Interviewer: The target is inositol-1-monophosphatase from Pseudomonadota: MTTTILQPCIDAVTRIADDIAANGPACGSTRSLEQQIAHVRQVSIASQRELRDVLAPAYPEVGWTDEEDRPTSAAYWLYDAIDGAYHYLQGLPLWASSLVLVRDGEPVLAIVYDPTRREVFIAEAGAGAWCNGSPIRVSGKATLSHAVVATANPPLIQVGVEEQAQAMRLTSRVAKSVFVVRSMAAVSLQLAYTAAGRLDAYWENGRDTADWLAGALVVREAGGVVTDLRGDALGWNGEGILAGNREIHGGLLAQTREELNGMSGR

The starting design is a 78-residue minibinder: LVYKKDNLRKQIKAAIELVEKIIKVFDGEFEELEEELEKALRQLKEILEELEKAGGDQEIFERLSYQVFKIIKKNFKF

Where do they meet?

Designer: Binder helices 1 and 2 lie along the target helix spanning L33 to R49. Helix 1 also reaches the target's I157 and Q158, while helix 3 and the tail approach its acidic D80, D208 and D211. Every structure and binding effect here is computed, not measured.

Interviewer: Take L18→D, L33→M, K70→L and F78→Y. L18 in helix 1 rests on target E34 and I37, and L33 in helix 2 on target R41, Q42 and I45. K70 in helix 3 grazes target E68, and terminal F78 meets target I37, P155, I157 and Q158. Would the predicted hold be firmer?

Designer: No, much less firm. D18 moves to target I157, M33 loses I45, L70 meets E67 and E68, and Y78 turns toward the target's L33, Y86 and L89. Putting aspartate against a hydrophobic patch is a likely cost.

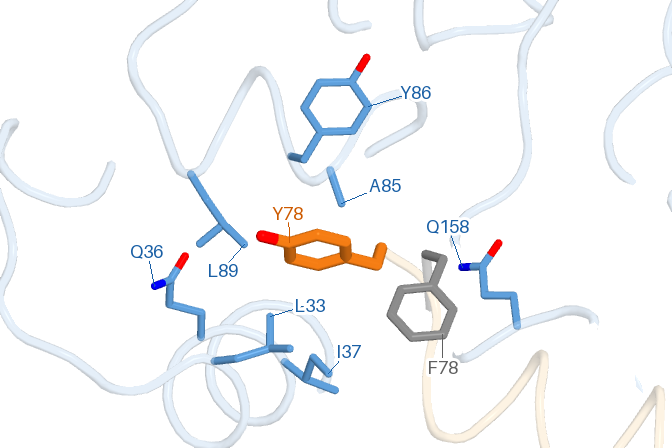
F78→Y near target L33, Y86 and L89, with the old side chain gray, the new orange and target residues blue. Here and below, any dashes link polar atoms that lie close in one sampled model; only those that persist from model to model count as bonds in the text.

Interviewer: Consider F30→K, E32→R and F69→L. Loop residue F30 touches target Q42, E32 in helix 2 pairs with target R49, and F69 in helix 3 leans on target R207. Does predicted binding rise?

Designer: No, it falls sharply. K30 finds no steady partner, R32 loses the salt bridge, and L69 meets target V159. Added positive charge near the target's R49 may be unwelcome.

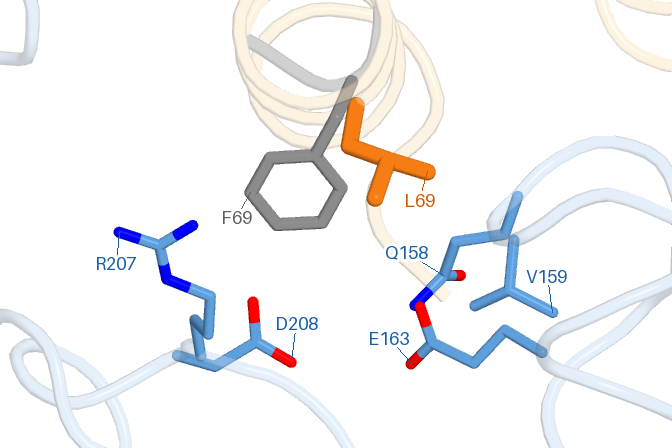
F69→L near target V159 and R207.

Interviewer: Now A14→V, Y66→W and K73→T. A14 in helix 1 grazes target I157. In helix 3, Y66 rests on target R207, and K73 forms salt bridges with target D208 and D211. Is the expected effect enhancing, neutral or detrimental?

Designer: Neutral. V14 packs against target I157 and W66 adds G238, perhaps offsetting the salt bridges that T73 gives up.

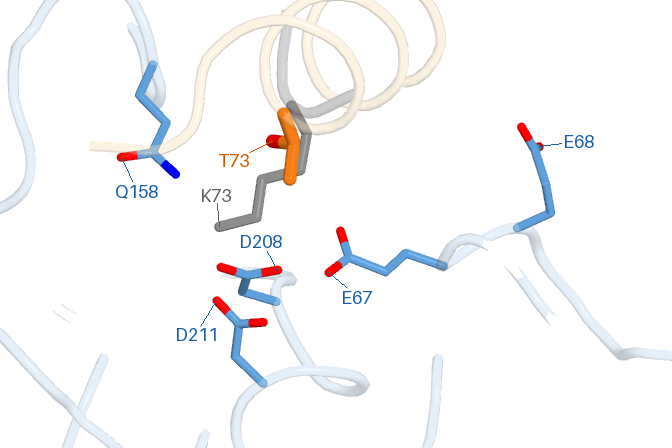
K73→T near target D208 and D211.

Interviewer: E62→A and S65→R alter helix 3 residues with no steady target contact. Is modelled binding up, down or flat?

Designer: Flat. A62 remains out of contact and R65 only brushes target E162, so the starting design is still the current lead.

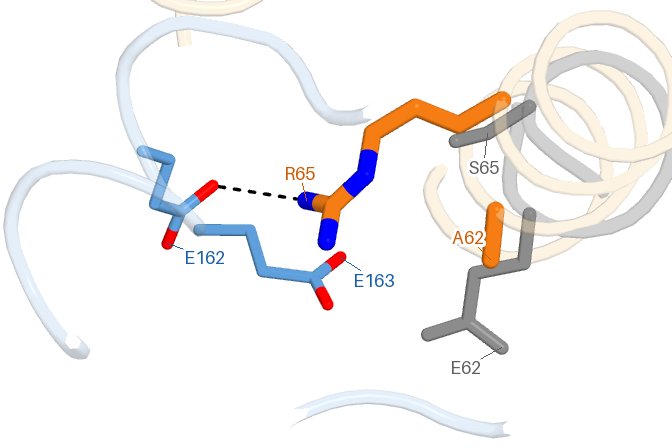
S65→R and E62→A with target E162 and E163.

Interviewer: Take A14→I and K74→D. A14 grazes target I157, and K74 in helix 3 grazes target R41 and D66. Would the predicted grip tighten?

Designer: No, it loosens. I14 packs against target I157, but D74 sits near the target's E68, where like charges probably repel.

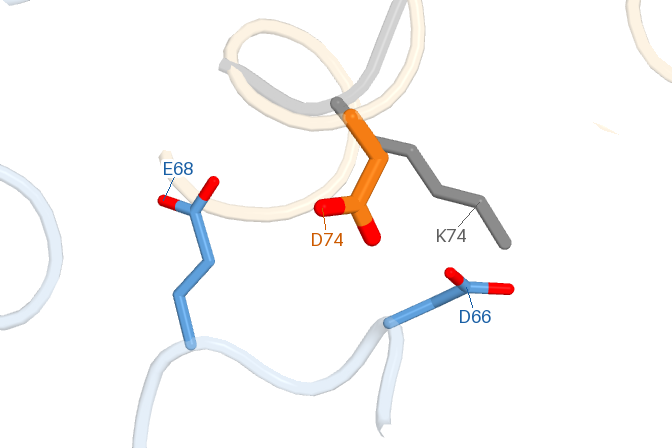
K74→D near target D66 and E68.

Interviewer: Consider I22→T, E36→Q, S65→R and F76→M. I22 in helix 1 covers target E34, I37 and A38, and E36 in helix 2 pairs with target R41. S65 is free, and F76 in the tail touches target I37. Does computed binding rise?

Designer: Yes, and this becomes the current lead. T22 keeps target A38, Q36 hydrogen-bonds to R41, M76 keeps I37, and R65 forms a salt bridge with E163. That bridge may help, but S65→R brought no gain earlier, so no single change earns the credit.

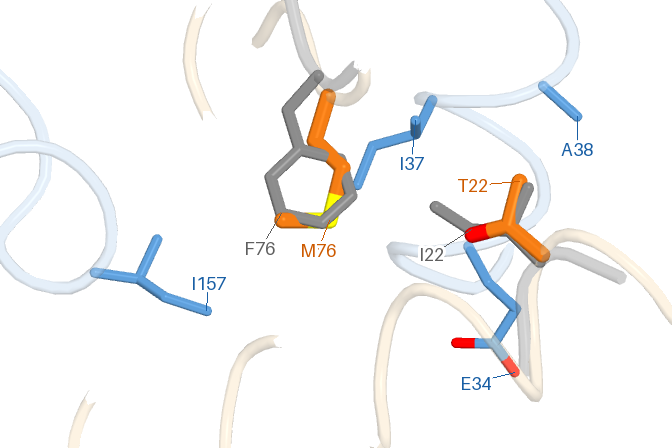
I22→T and F76→M near target E34, I37 and A38.

Interviewer: Now L18→P, K21→R and E32→L. L18 contacts the target's L33, E34, I37 and I157, K21 in helix 1 touches target E34, and E32 meets target I45 and R49. How would you classify the predicted effect?

Designer: Strongly detrimental. The binder shifts, P18 and R21 lose contact, and L32 settles on target Q42 and A46. Proline probably disturbs helix 1 as well as removing leucine's packing.

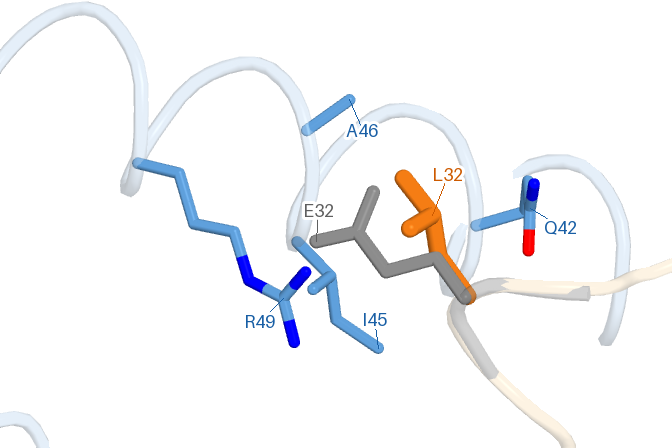
E32→L near target Q42, A46 and R49, with the old binder laid onto the new pose.

Interviewer: Take A14→L, Q58→D, F69→R and I72→R. A14 grazes target I157. In helix 3, Q58 is free, F69 now covers target Q158, V159 and D208, and I72 touches target Q158. Is the prediction up, down or flat?

Designer: Down. L14 still only grazes, and D58 stays free. R69 pairs with target E163 and D208, and R72 hydrogen-bonds to the I157 backbone. These polar contacts may not repay the lost hydrophobic packing.

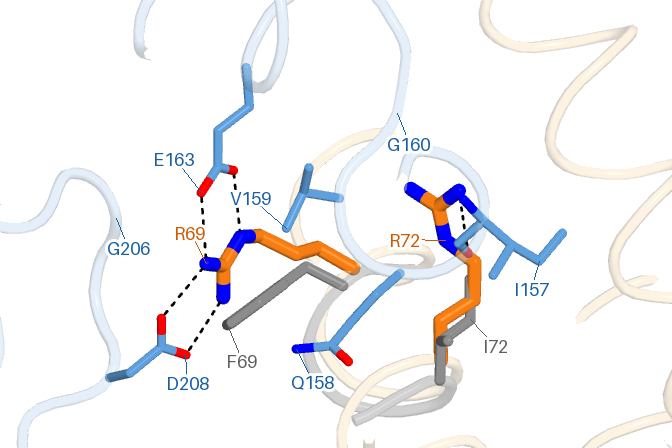
F69→R and I72→R near target I157, E163 and D208.

Interviewer: Consider F30→I, K70→Y and F78→V. F30 touches target Q42, K70 now pairs with target E68, and F78 lies against the target's L33, Q36, Y86 and L89. Would the modelled hold be firmer?

Designer: No, far weaker. I30 keeps target Q42, Y70 trades the salt bridge for packing and a hydrogen bond to E68's backbone, and V78 reaches only I37 and L89. Valine may be too small for that hydrophobic spot.

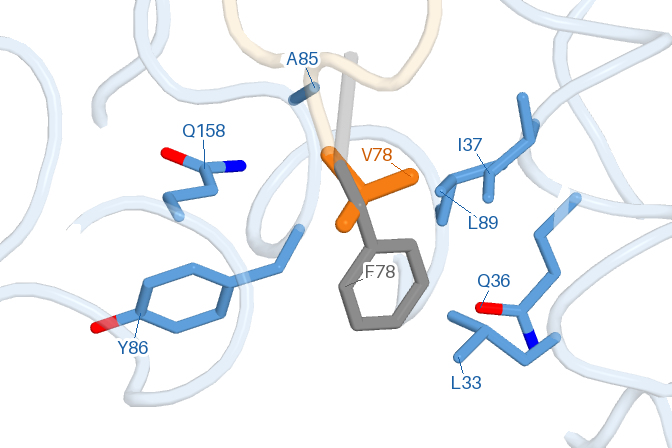
F78→V near target I37, Y86 and L89.

Interviewer: Now F69→L, K70→A and K73→E. F69 covers target Q158, V159 and D208, K70 pairs with target E68, and K73 with target D208 and D211. Does expected binding rise?

Designer: No, it falls. L69 keeps only target V159, A70 loses contact, and E73 faces both aspartates. Threonine at 73 was tolerated, so repulsion may matter more than the missing bridges.

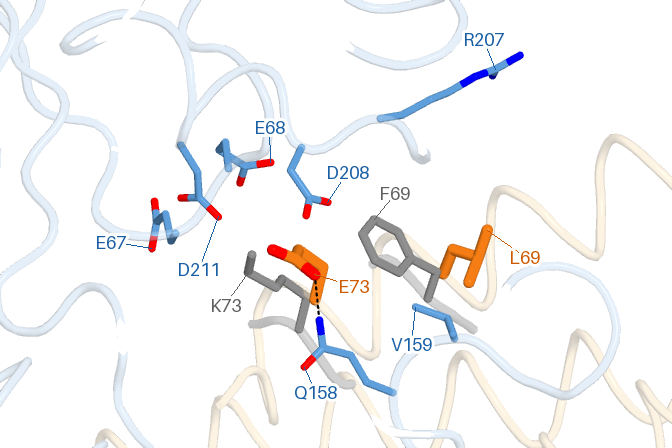
K73→E and F69→L near target V159, D208 and D211.

Interviewer: K4→N and F30→D alter loop residues resting on target E162 and Q42, respectively. Is the computed effect enhancing, neutral or detrimental?

Designer: Enhancing, so both enter the current lead. N4's backbone hydrogen-bonds to target E162, while D30 barely reaches Q42. The binder's L1 now lies against target E162, E163 and Q166, so a better-seated N-terminus may explain the gain.

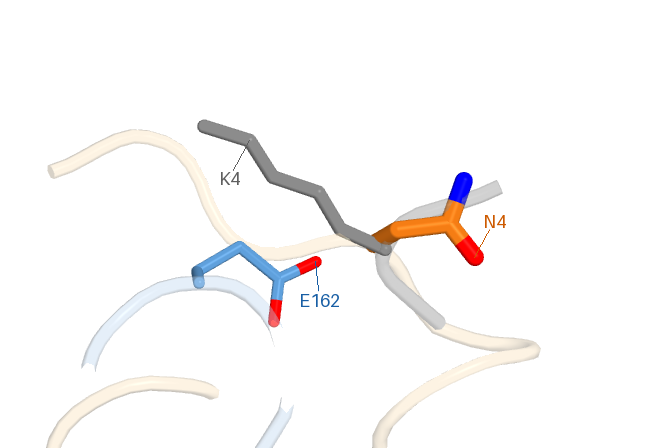
K4→N beside target E162.

Interviewer: Take V19→T, F26→L and M76→L. In helix 1, V19 has no steady contact and F26 touches target A38 and Q42. M76 rests on target I37. Is predicted binding up, down or flat?

Designer: Up, and all three join the current lead. T19 stays free, L26 keeps target A38, and L76 keeps I37. The binder's D30 now hydrogen-bonds to target Q42, perhaps given room by the smaller leucine.

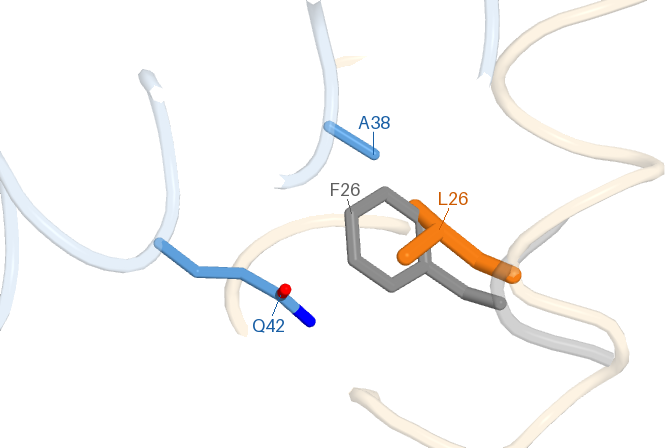
F26→L near target A38 and Q42.

Interviewer: Consider L18→Y, Y66→W, K73→M and N75→K. L18 contacts the target's L33, E34 and I37, Y66 its R207, and K73 its D208 and D211. The backbone of N75, ending helix 3, hydrogen-bonds to target R41. Would the predicted grip tighten?

Designer: No, it loosens greatly. W66 adds contacts and K75 pairs with target E68, but M73 loses its bridges and Y18 keeps only E34. Other helix 1 contacts vanish too, suggesting tyrosine fits poorly.

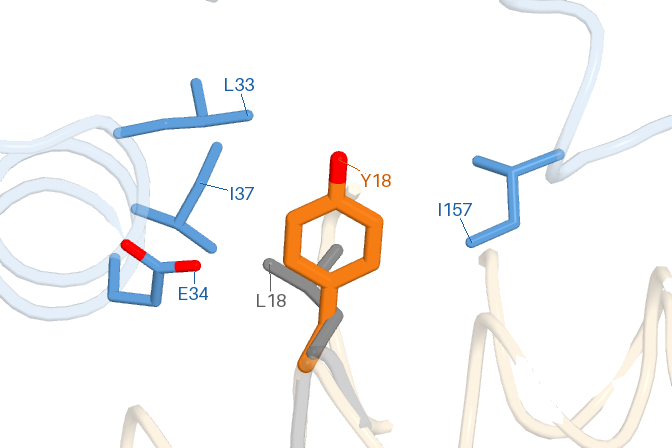
L18→Y near target L33, E34 and I37.

Interviewer: Now E32→Y and I72→M. E32 pairs with target R49, and I72 rests on target I157 and Q158. Does modelled binding rise?

Designer: No, it stays flat, and neither change is kept. Y32 packs against target I45 and M72 retains both partners. The R49 bridge appears replaceable.

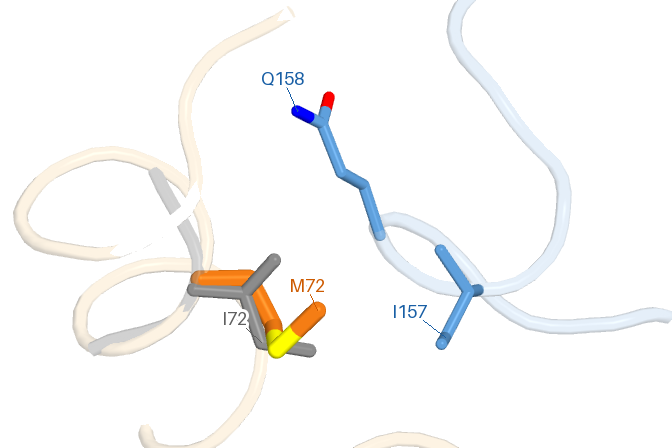
I72→M beside target I157 and Q158.

Interviewer: Take V2→A, L26→R, D30→M and K74→I. V2, near the N-terminus, grazes target E162, and L26 touches target A38. D30 hydrogen-bonds to target Q42, and K74's backbone to target R41. How would you classify the expected effect?

Designer: Detrimental. A2 still grazes and M30 packs against target Q42 and I45, but R26 barely reaches A38. Binder positions 74 and 75 both lose their backbone bonds to target R41, a plausible cost.

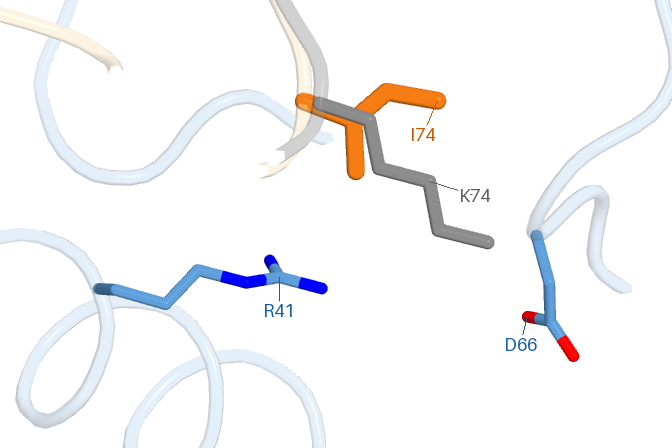
K74→I near target R41 and D66.

Interviewer: Consider N7→T and T22→N in helix 1. N7 touches target V161 and hydrogen-bonds to E162, and T22 rests on target A38. Is computed binding up, down or flat?

Designer: Down. T7 keeps both contacts, while N22 moves to target E34 and I37. The binder's L18 and L26 each lose a contact, so asparagine may unsettle this face.

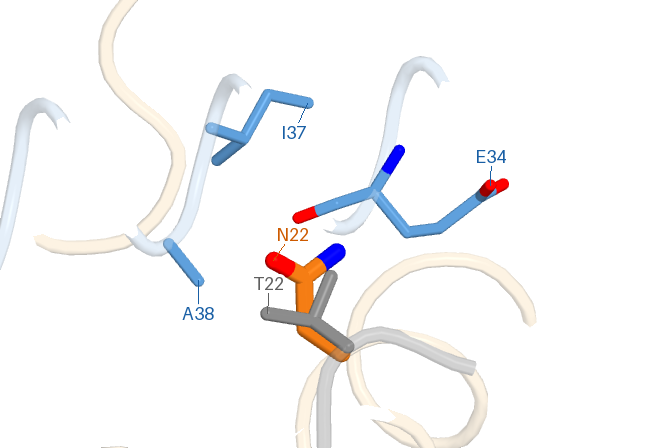
T22→N near target E34, I37 and A38.

Interviewer: Now L18→P, D30→E and K74→R. L18 contacts the target's L33, E34 and I37, D30 hydrogen-bonds to its Q42, and K74's backbone to its R41. Would the predicted hold be firmer?

Designer: No, less firm. E30 and R74 preserve those bonds, but P18 only skims its neighbors, and the binder's Q11 and A14 stop packing against target I157. Proline is again the likely cause.

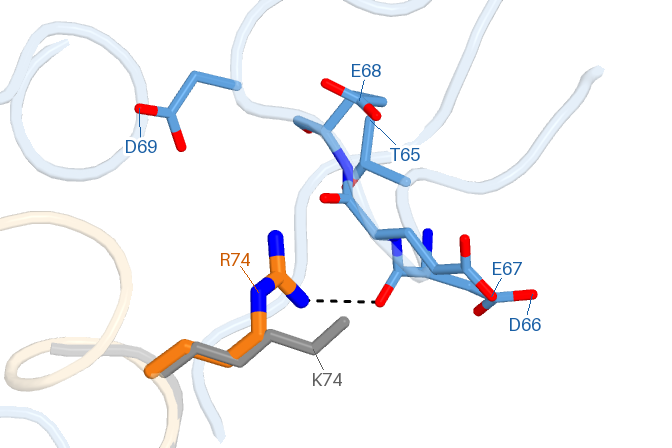
K74→R near target D66, E67 and E68.

Interviewer: Which design comes out best overall?

Designer: The current lead, with K4→N, V19→T, I22→T, F26→L, F30→D, E36→Q, S65→R and F76→L. It is predicted to bind far better than the start, with a confidently modelled interface: LVYNKDNLRKQIKAAIELTEKTIKVLDGEDEELEEQLEKALRQLKEILEELEKAGGDQEIFERLRYQVFKIIKKNLKF

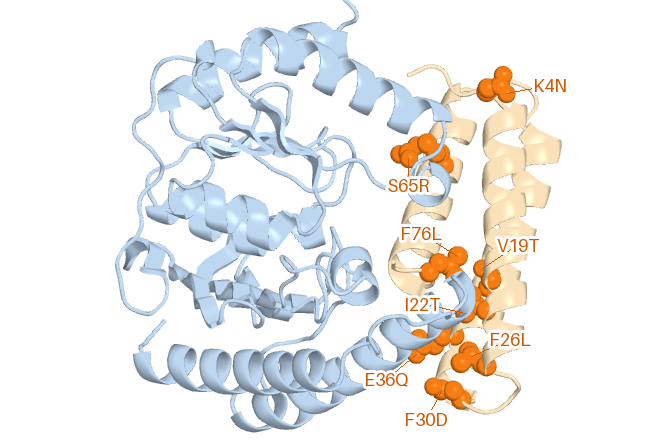
The final complex, with the target pale blue, the binder pale orange and changed side chains as orange spheres.

Interviewer: What does this target want from a binder?

Designer: The predictions favor hydrophobic side chains around the target's I37 and I157: leucine at binder positions 18 and 76, isoleucine or methionine at 72, and phenylalanine at 78, with another at 69 beside target V159. Modest side chains, T22 and L26, suit target A38.

They also favor polar partners around that core: binder N7 for target E162, Q11 for the I157 and Q158 backbone, D30 for Q42 and Q36 for R41. Binder R65, K73 and K77 complement the target's E163, D208, D211 and D80.

Designs fare worse with proline, aspartate or tyrosine at binder position 18, or with acids at 73 or 74. Since the changes come in groups, each single-position preference remains an inference.